Client: The target is a bacterial HicB family antitoxin from a type II toxin-antitoxin system: MKQPVQTSLKEGVNFIKLNRLPNKKLLSPLDAIVEPDDDGYIARTTDLPLYSFGDDIVEAVDSLKHEIESLYNDLMENDEFTEDWLRIKSFLKERITDFP

The starting minibinder has 93 residues: DDEEVKGILKFLKRILKRRLKSLFSNSKAFRKIFKQFEEEAEEEEEEEDEEDYLEEINALINLARKLAKEHGMSSALGRILDGYYPFFIGPVQ

This is the structural model for those sequences.
């Protein structure tokens, strides 16, 4: 009754928590989703406009972590012109630190 | 104010270009697109005295879509660009 219709939206969709970043300290987990597409996987954050792609799930997640750090670096170095981007900057500042 | 909007659009264009370059350079699957994107996106001298940053933002998005289609990645990149669009176009009307 329920399973044939509700479970076939996309095979292999994974909800994950990112607990660590490769080069920065993550103060609280970030939520992400990994979905298959075009012979690979899209990884995306649930709360930020960040996406990556990889041939497998590990690559996609690793690339997403680098995208998170890259956006953090960009927003910490730049002027903030819009309130929406200031909110994104604040979100990242609350959860990521460059160092102890 | 036209100058405030222009400043916002210049900021958005800069961030979008960096995100697309990062996406294409850091993803193994997209890396084959990276050199062509970099060349075509940087072919004109920088945004010196650019008159319409919104048109440039749309051009970057369209270039990314074109290259993805040529390399069989139009579904994945399309979904990624659809996710980017509200953050780069939606704030400015």
């Amino acid at each position: 009754m329920k399973q044939p219709v509700q479970t076939s939206l996309k095979e292999g969709v994974n909800f994950i928590k990112l607990n660590r970043l490769p080069n920065k300290k993550l103060l609280s987990p970030l939520d992400a989703i990994v979905e298959p597409d075009d012979d690979g996987y899209i990884a995306r954050t649930t709360d930020l406009p960040l996406y990556s792609f990889g041939d497998d799930i590990v690559e996609a997640v690793d690339s997403l972590k680098h995208e998170i750090e890259s956006l953090y670096n960009d927003l910490m170095e730049n002027d903030e012109f819009t309130e929406d981007w200031l909110r994104i900057k604040s979100f990242l500042k609350e959860r990521i630190t460059d160092f102890p | 104010d036209d100058e405030e909007v222009k400043g916002i659009l210049k900021f958005l264009k800069r961030i979008l270009k960096r995100r697309l370059k990062s996406l294409f350079s850091n993803s193994k699957a997209f890396r084959k697109i990276f050199k062509q994107f970099e060349e075509e996106a940087e072919e004109e001298e920088e945004e010196e005295d650019e008159e319409d940053y919104l048109e440039e933002i749309n051009a970057l998005i369209n270039l990314a879509r074109k290259l993805a289609k040529e390399h069989g990645m139009s579904s994945a990149l399309g979904r990624i660009l659809d996710g980017y669009y509200p953050f780069f176009i939606g704030p400015v009307q």

Where do they meet?

Consultant: Binder helix 1 follows a helical target surface carrying Glu67, Asp74, Phe81 and Trp85. Helices 2 and 4 meet the target's strands around Ile42, Tyr51 and Phe53, beside its acidic Asp37 to Asp39 stretch. Every structure and outcome here is computed, and nothing is measured.

Client: Which direction does binding move with Ile8Thr and Leu23Lys in the binder?

Consultant: Sharply downward, in the prediction. Ile8 originally touches target Thr82 and Leu23 touches target Ser52, but the variant cannot be placed reliably. Burying a lysine's charge may be costly, though neither substitution is isolated.

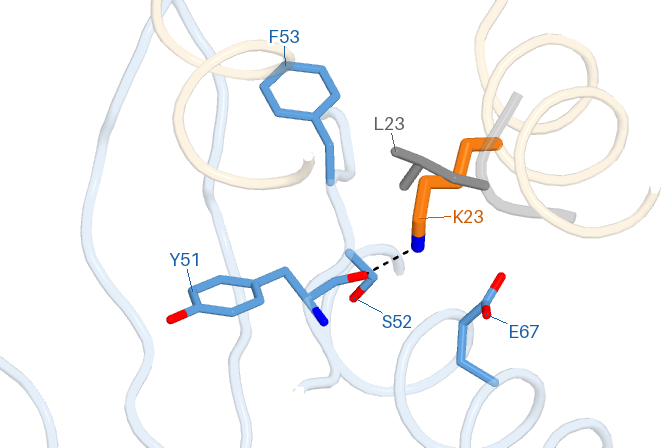
Leu23Lys near target Tyr51, Ser52, Phe53 and Glu67, with the old side chain gray, the new orange and target residues blue. Dashes in these pictures mark polar contacts in a single prediction; the description keeps to bonds found in a majority of the models.

Client: Do Leu12Gln and Ile15Met disrupt association?

Consultant: No, predicted association improves. Gln12 hydrogen-bonds to target Trp85, which leucine only rests against. Flexible Met15 keeps isoleucine's Trp85 contact and also reaches target Phe81, plausibly fitting the aromatic patch better. This becomes the running best.

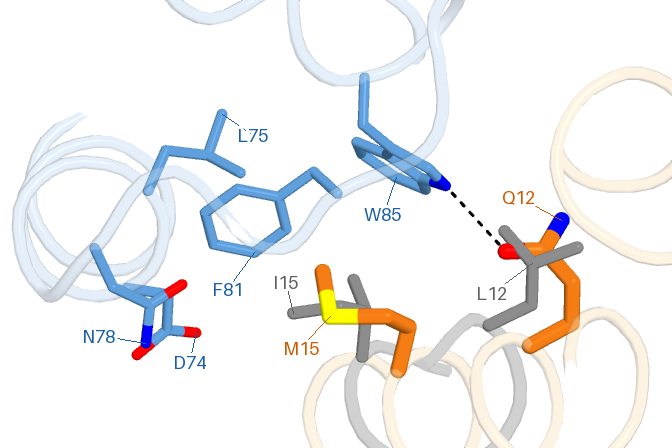
Leu12Gln and Ile15Met with target Phe81 and Trp85.

Client: Up, down or flat for Arg18His, Met73Tyr and Ile80Trp?

Consultant: Far down, as modelled, with no dependable pose. Histidine is shorter and mostly neutral, a poor replacement for Arg18's salt bridges to target Asp74 and Glu77. The larger rings at 73 and 80 might also crowd target Phe53 and Tyr51.

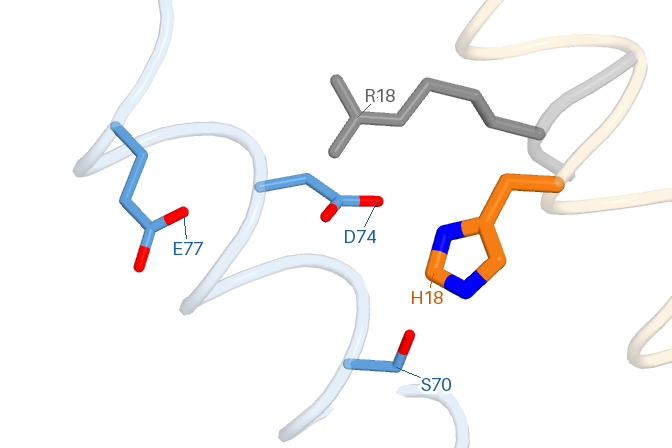
Arg18His near target Ser70, Asp74 and Glu77.

Client: Which way with Arg19Phe and Ala76Lys?

Consultant: Predicted binding drops steeply, and the pose is again uncertain. Phenylalanine cannot make Arg19's salt bridge to target Asp74. Ala76 nestles among target Asp37, Asp38, Ile42 and Phe53, where lysine may not fit.

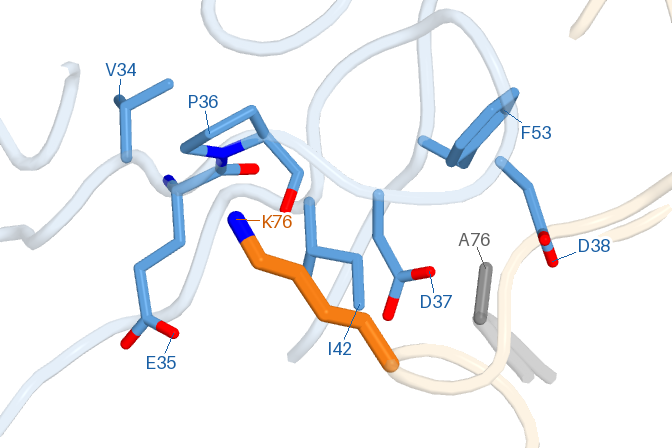
Ala76Lys laid onto the earlier pose, near target Asp37, Asp38, Ile42 and Phe53.

Client: Do Ile8Gln and Phe11Asn disrupt association?

Consultant: No, they are predicted to promote it. Ile8 has no steady partner in the running best, whereas Gln8 hydrogen-bonds to target Phe81's backbone. Asn11 gives up phenylalanine's contacts with target Thr82 and Trp85 but hydrogen-bonds to Asn78 and the Glu80 backbone. Amides seem to suit this loop's available polar groups, and both carry forward.

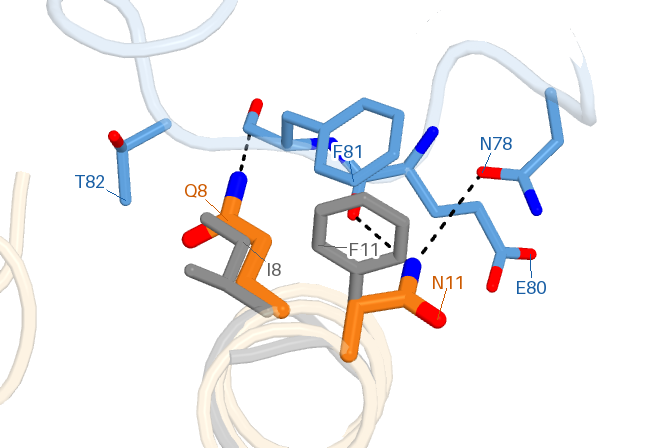
Ile8Gln and Phe11Asn with target Asn78, Glu80, Phe81 and Thr82, the old binder laid onto the new pose.

Client: Up, down or flat for Ala29Arg, Phe30Asn and Ala76Lys?

Consultant: Down, by prediction. Positions 29 and 30 largely lose their hold on target Phe53. Lys76 gains a salt bridge to target Asp39, but binder residues 73, 75 and 76 all lose contacts with Asp38, suggesting that added bulk displaces the loop.

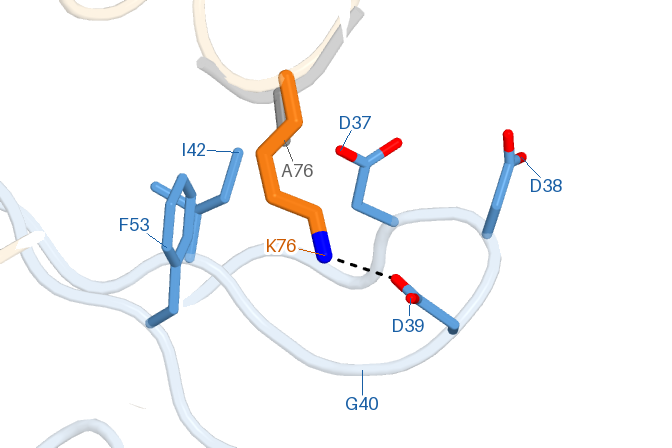
Ala76Lys among target Asp37, Asp38, Asp39, Ile42 and Phe53.

Client: Where does binding go with Leu23Gln and Asn26Arg?

Consultant: Downward in the model. Gln23 trades leucine's contacts with target Ser52 and Phe53 for hydrogen bonds to the strand's backbone, and Arg26 bonds to target His66. Binder Tyr84, however, loses its bond to target Tyr51's backbone. The new bonds may not repay the lost nonpolar packing.

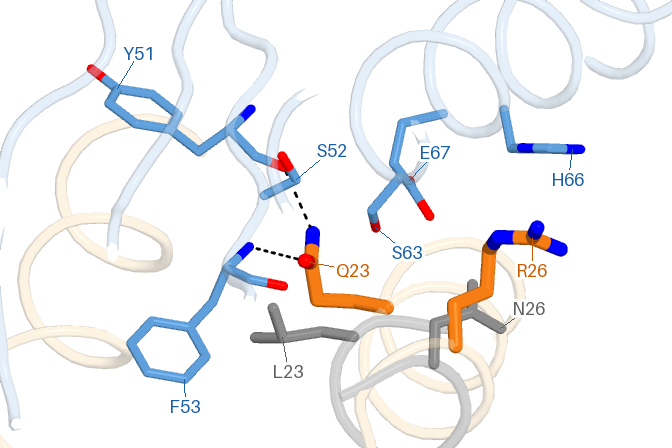
Leu23Gln and Asn26Arg near target Tyr51, Ser52, Phe53 and His66.

Client: Do Ala29Arg, His71Ala and Phe87Val disrupt association?

Consultant: No, computed association strengthens, giving a new running best. Arg29 keeps alanine's contact with target Phe53, hydrogen-bonds to the Asp38 and Asp39 backbone, and forms a salt bridge with Asp55. Here it has Phe30 and Ala76 alongside, which may allow that fit. Position 71 stays off the interface, and Val87 still touches target Pro49 and Trp85. The credit cannot be separated.

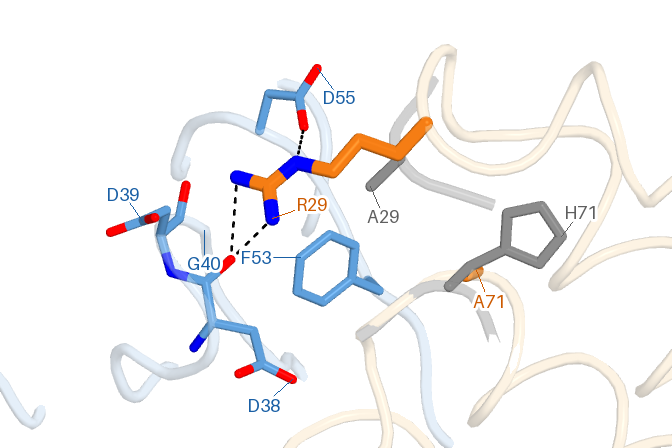
Ala29Arg and His71Ala, with target Asp38, Asp39, Phe53 and Asp55.

Client: Up, down or flat for Gly7Lys and Ile80Val?

Consultant: Far down, in the prediction. Lys7 leans on target Glu80, which glycine only grazes, and Val80 retains isoleucine's partners, target Ile42 and Tyr51. Binder Arg29 and Met73 loosen from the acidic loop, but the substituted residues' own contacts hardly explain the drop.

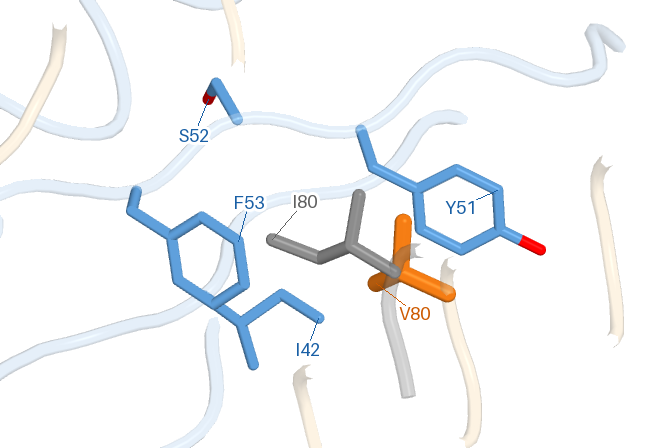
Ile80Val beside target Ile42, Tyr51 and Phe53.

Client: Which direction with Lys28Glu, Arg29Gln and Ala76Lys?

Consultant: Steeply downward, as computed. Position 28 has no steady partner either way. Neutral Gln29 bonds to target Asp39 but loses the Asp55 salt bridge, while Lys76 only brushes target Asp37. Both changes plausibly release the acidic loop.

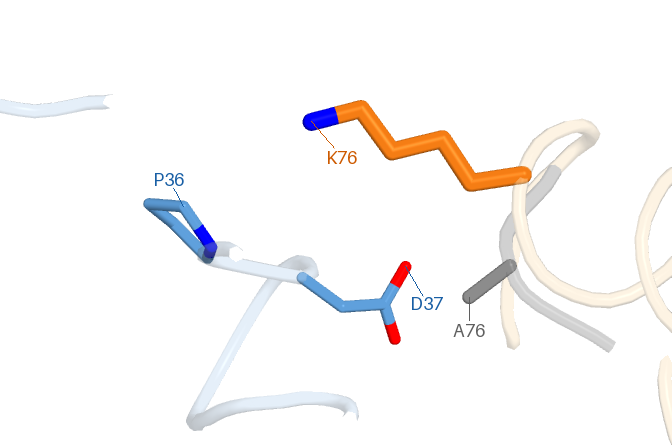
Ala76Lys near target Pro36 and Asp37, the old binder laid onto the new pose.

Client: Do Gly7His, Arg14His and Ala76Phe disrupt association?

Consultant: Yes, severely in the model. His7 gains a hydrogen bond to target Glu80, and position 14 loses only glancing contacts. Phe76 keeps alanine's neighbours but loses the backbone bond to target Asp38, and binder Arg29 loses its bonds to the loop's backbone. Crowding is a plausible cause.

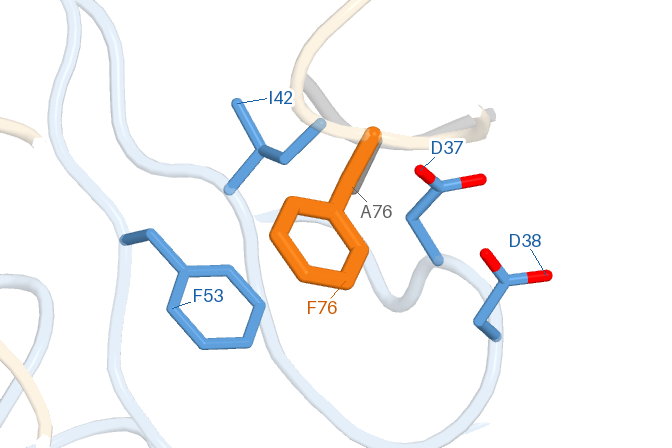
Ala76Phe among target Asp37, Asp38, Ile42 and Phe53.

Client: Up, down or flat for Val5Lys and Ile80Val?

Consultant: Predicted binding goes down. Position 5 stays clear of the target. Val80 shifts from target Ile42 toward Phe53, and binder Arg29 slips off the loop. Both Val80 variants lose ground, hinting that isoleucine's extra carbon matters.

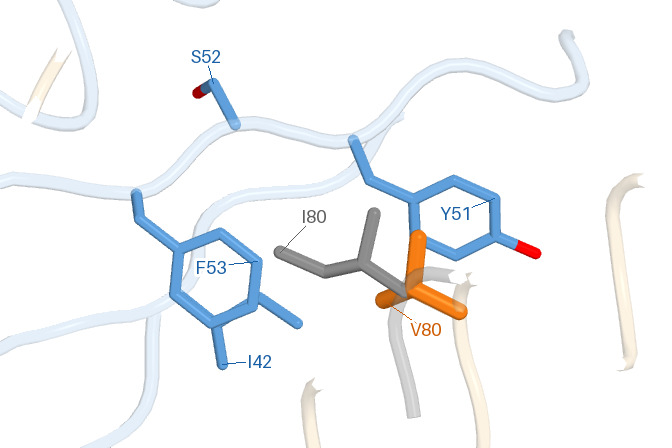
Ile80Val with target Ile42, Tyr51 and Phe53.

Client: Which way with Glu3Asp and Gly83Lys?

Consultant: Far downward, by prediction. Position 3 has no steady target contact. Lys83 presses against target Tyr51, which glycine scarcely meets, while binder Arg29 loses its loop bonds. The added bulk may shift the binder.

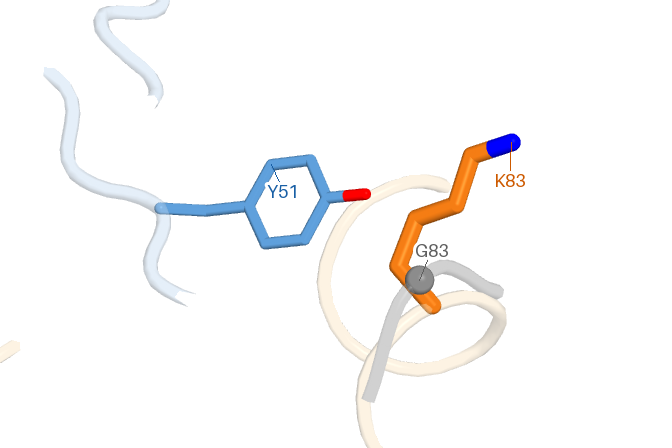
Gly83Lys beside target Tyr51.

Client: Do Lys21Ile and Phe30Asn disrupt association?

Consultant: Yes, modelled association weakens. Position 21 remains off the interface, and Asn30 loses phenylalanine's light touch on target Phe53. The ring may help position binder Arg29 and Met73, since both lose loop contacts.

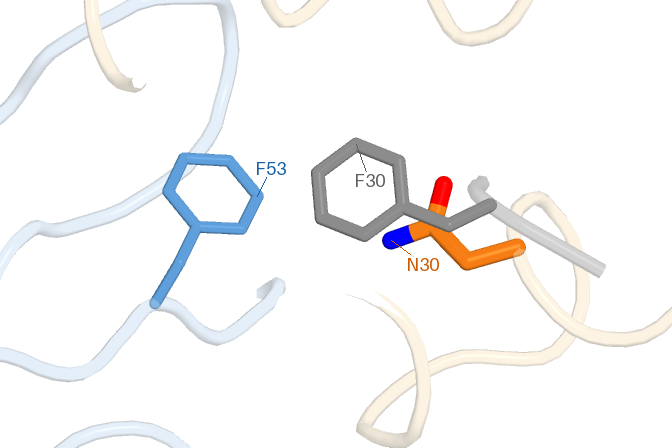
Phe30Asn near target Phe53.

Client: Up, down or flat for Gln12Leu, Ser22Asp and Ala76Met?

Consultant: Down, as predicted. Leu12 still touches target Trp85. Asp22 bonds to target Ser70 but replaces serine's hydrogen bond to Glu67 with a likely charge repulsion. Met76 loses target Asp37 and Asp38, and binder Arg18's salt bridges disappear.

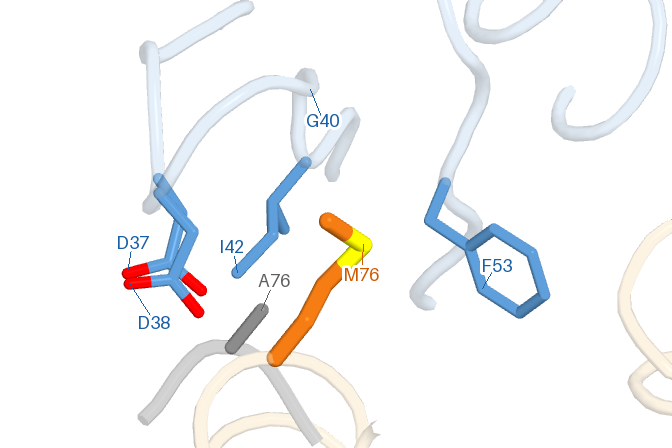
Ala76Met near target Asp37, Asp38, Ile42 and Phe53.

Client: Where does binding move with Gly7Lys and Ser27Ala?

Consultant: Sharply downward in the model. Lys7 again meets target Glu80. Ala27, like serine, only skims target Phe53 and Asp55, yet binder Arg29 loses its loop bonds. Serine's hydroxyl might steady the turn before helix 2, but the contacts leave this unresolved.

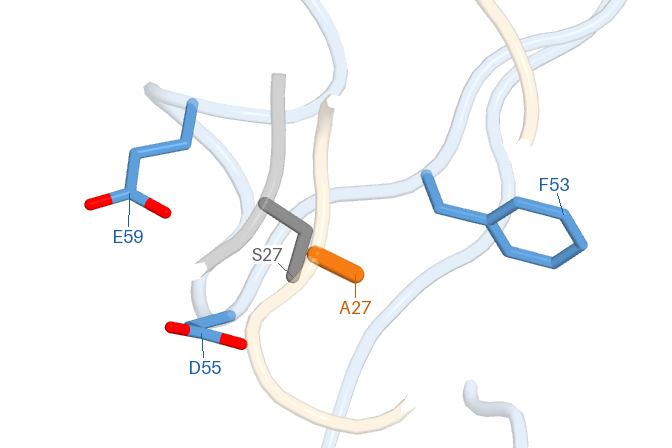
Ser27Ala near target Phe53, Asp55 and Glu59.

Client: Do Asn11Leu, Arg29Lys and Ser75Pro disrupt association?

Consultant: Yes, the predicted loss is large. Leu11 cannot make asparagine's hydrogen bonds. Lys29 pairs with target Asp39 but lacks arginine's backbone bonds and Asp55 bridge. Proline has neither the hydroxyl nor the backbone NH with which Ser75 holds target Asp37 and Asp38. Each could contribute.

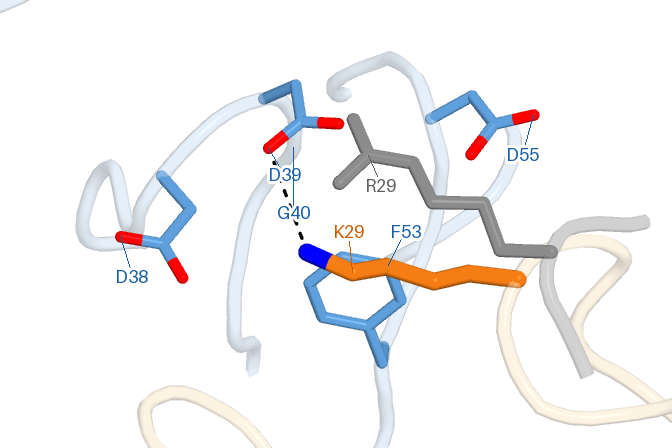
Arg29Lys near target Asp38, Asp39, Phe53 and Asp55.

Client: Up, down or flat for Gly7Lys and Ser74Glu?

Consultant: About flat, as computed, so the running best stays. Lys7 rests against target Glu80, and Glu74, like serine, only grazes target Asp38. This suggests Lys7 is tolerated and its earlier losses owe more to Ile80Val and Ser27Ala.

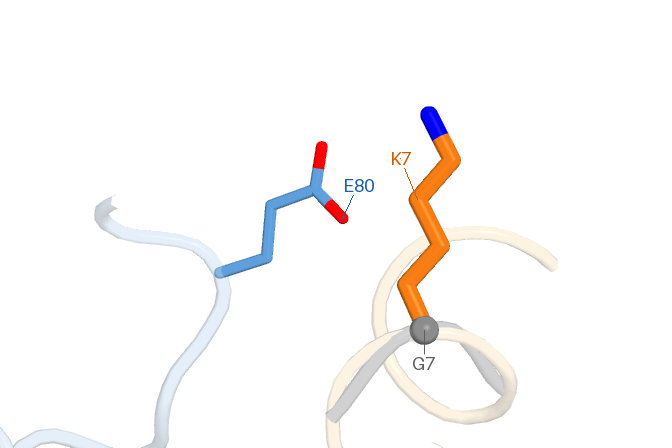
Gly7Lys beside target Glu80.

Client: Which design is best overall?

Consultant: The one carrying Ile8Gln, Phe11Asn, Leu12Gln, Ile15Met, Ala29Arg, His71Ala and Phe87Val. Its modelled interface is confident, and it is predicted to bind far better than the start: DDEEVKGQLKNQKRMLKRRLKSLFSNSKRFRKIFKQFEEEAEEEEEEEDEEDYLEEINALINLARKLAKEAGMSSALGRILDGYYPVFIGPVQ

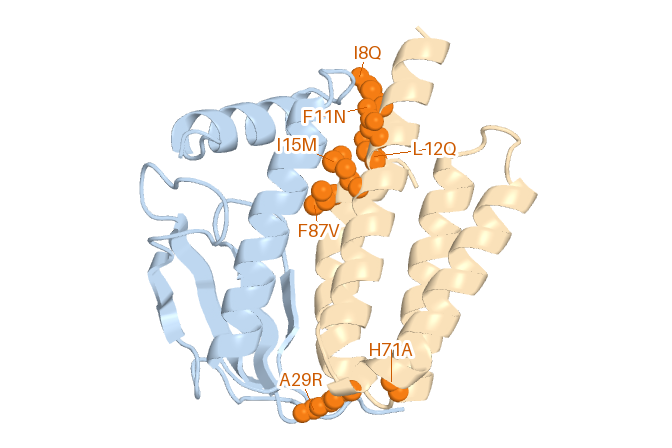
The final complex, with the target pale blue, the binder pale orange and side chains that differ from the start as orange spheres.

Client: What does this target want from a binder?

Consultant: The predictions favor amides at binder positions 8 and 11 for the target loop around Glu80, with Gln12 and Met15 against Trp85. They favor arginines at 18, 19, 29 and 79 facing the target's acids, and Ser22 beside Glu67. Ser75 and a small Ala76 hold the Asp37 and Asp38 stretch, while Met73, Ile80 and Tyr84 cover target Phe53, Ile42 and Tyr51.

They disfavor bulk at binder positions 76 and 83, polar replacements for Leu23 or Phe30, an acid at 22, proline at 75, and changing Ser27, Arg29 or Ile80. Every variant combines substitutions, so these single-position preferences remain inferences.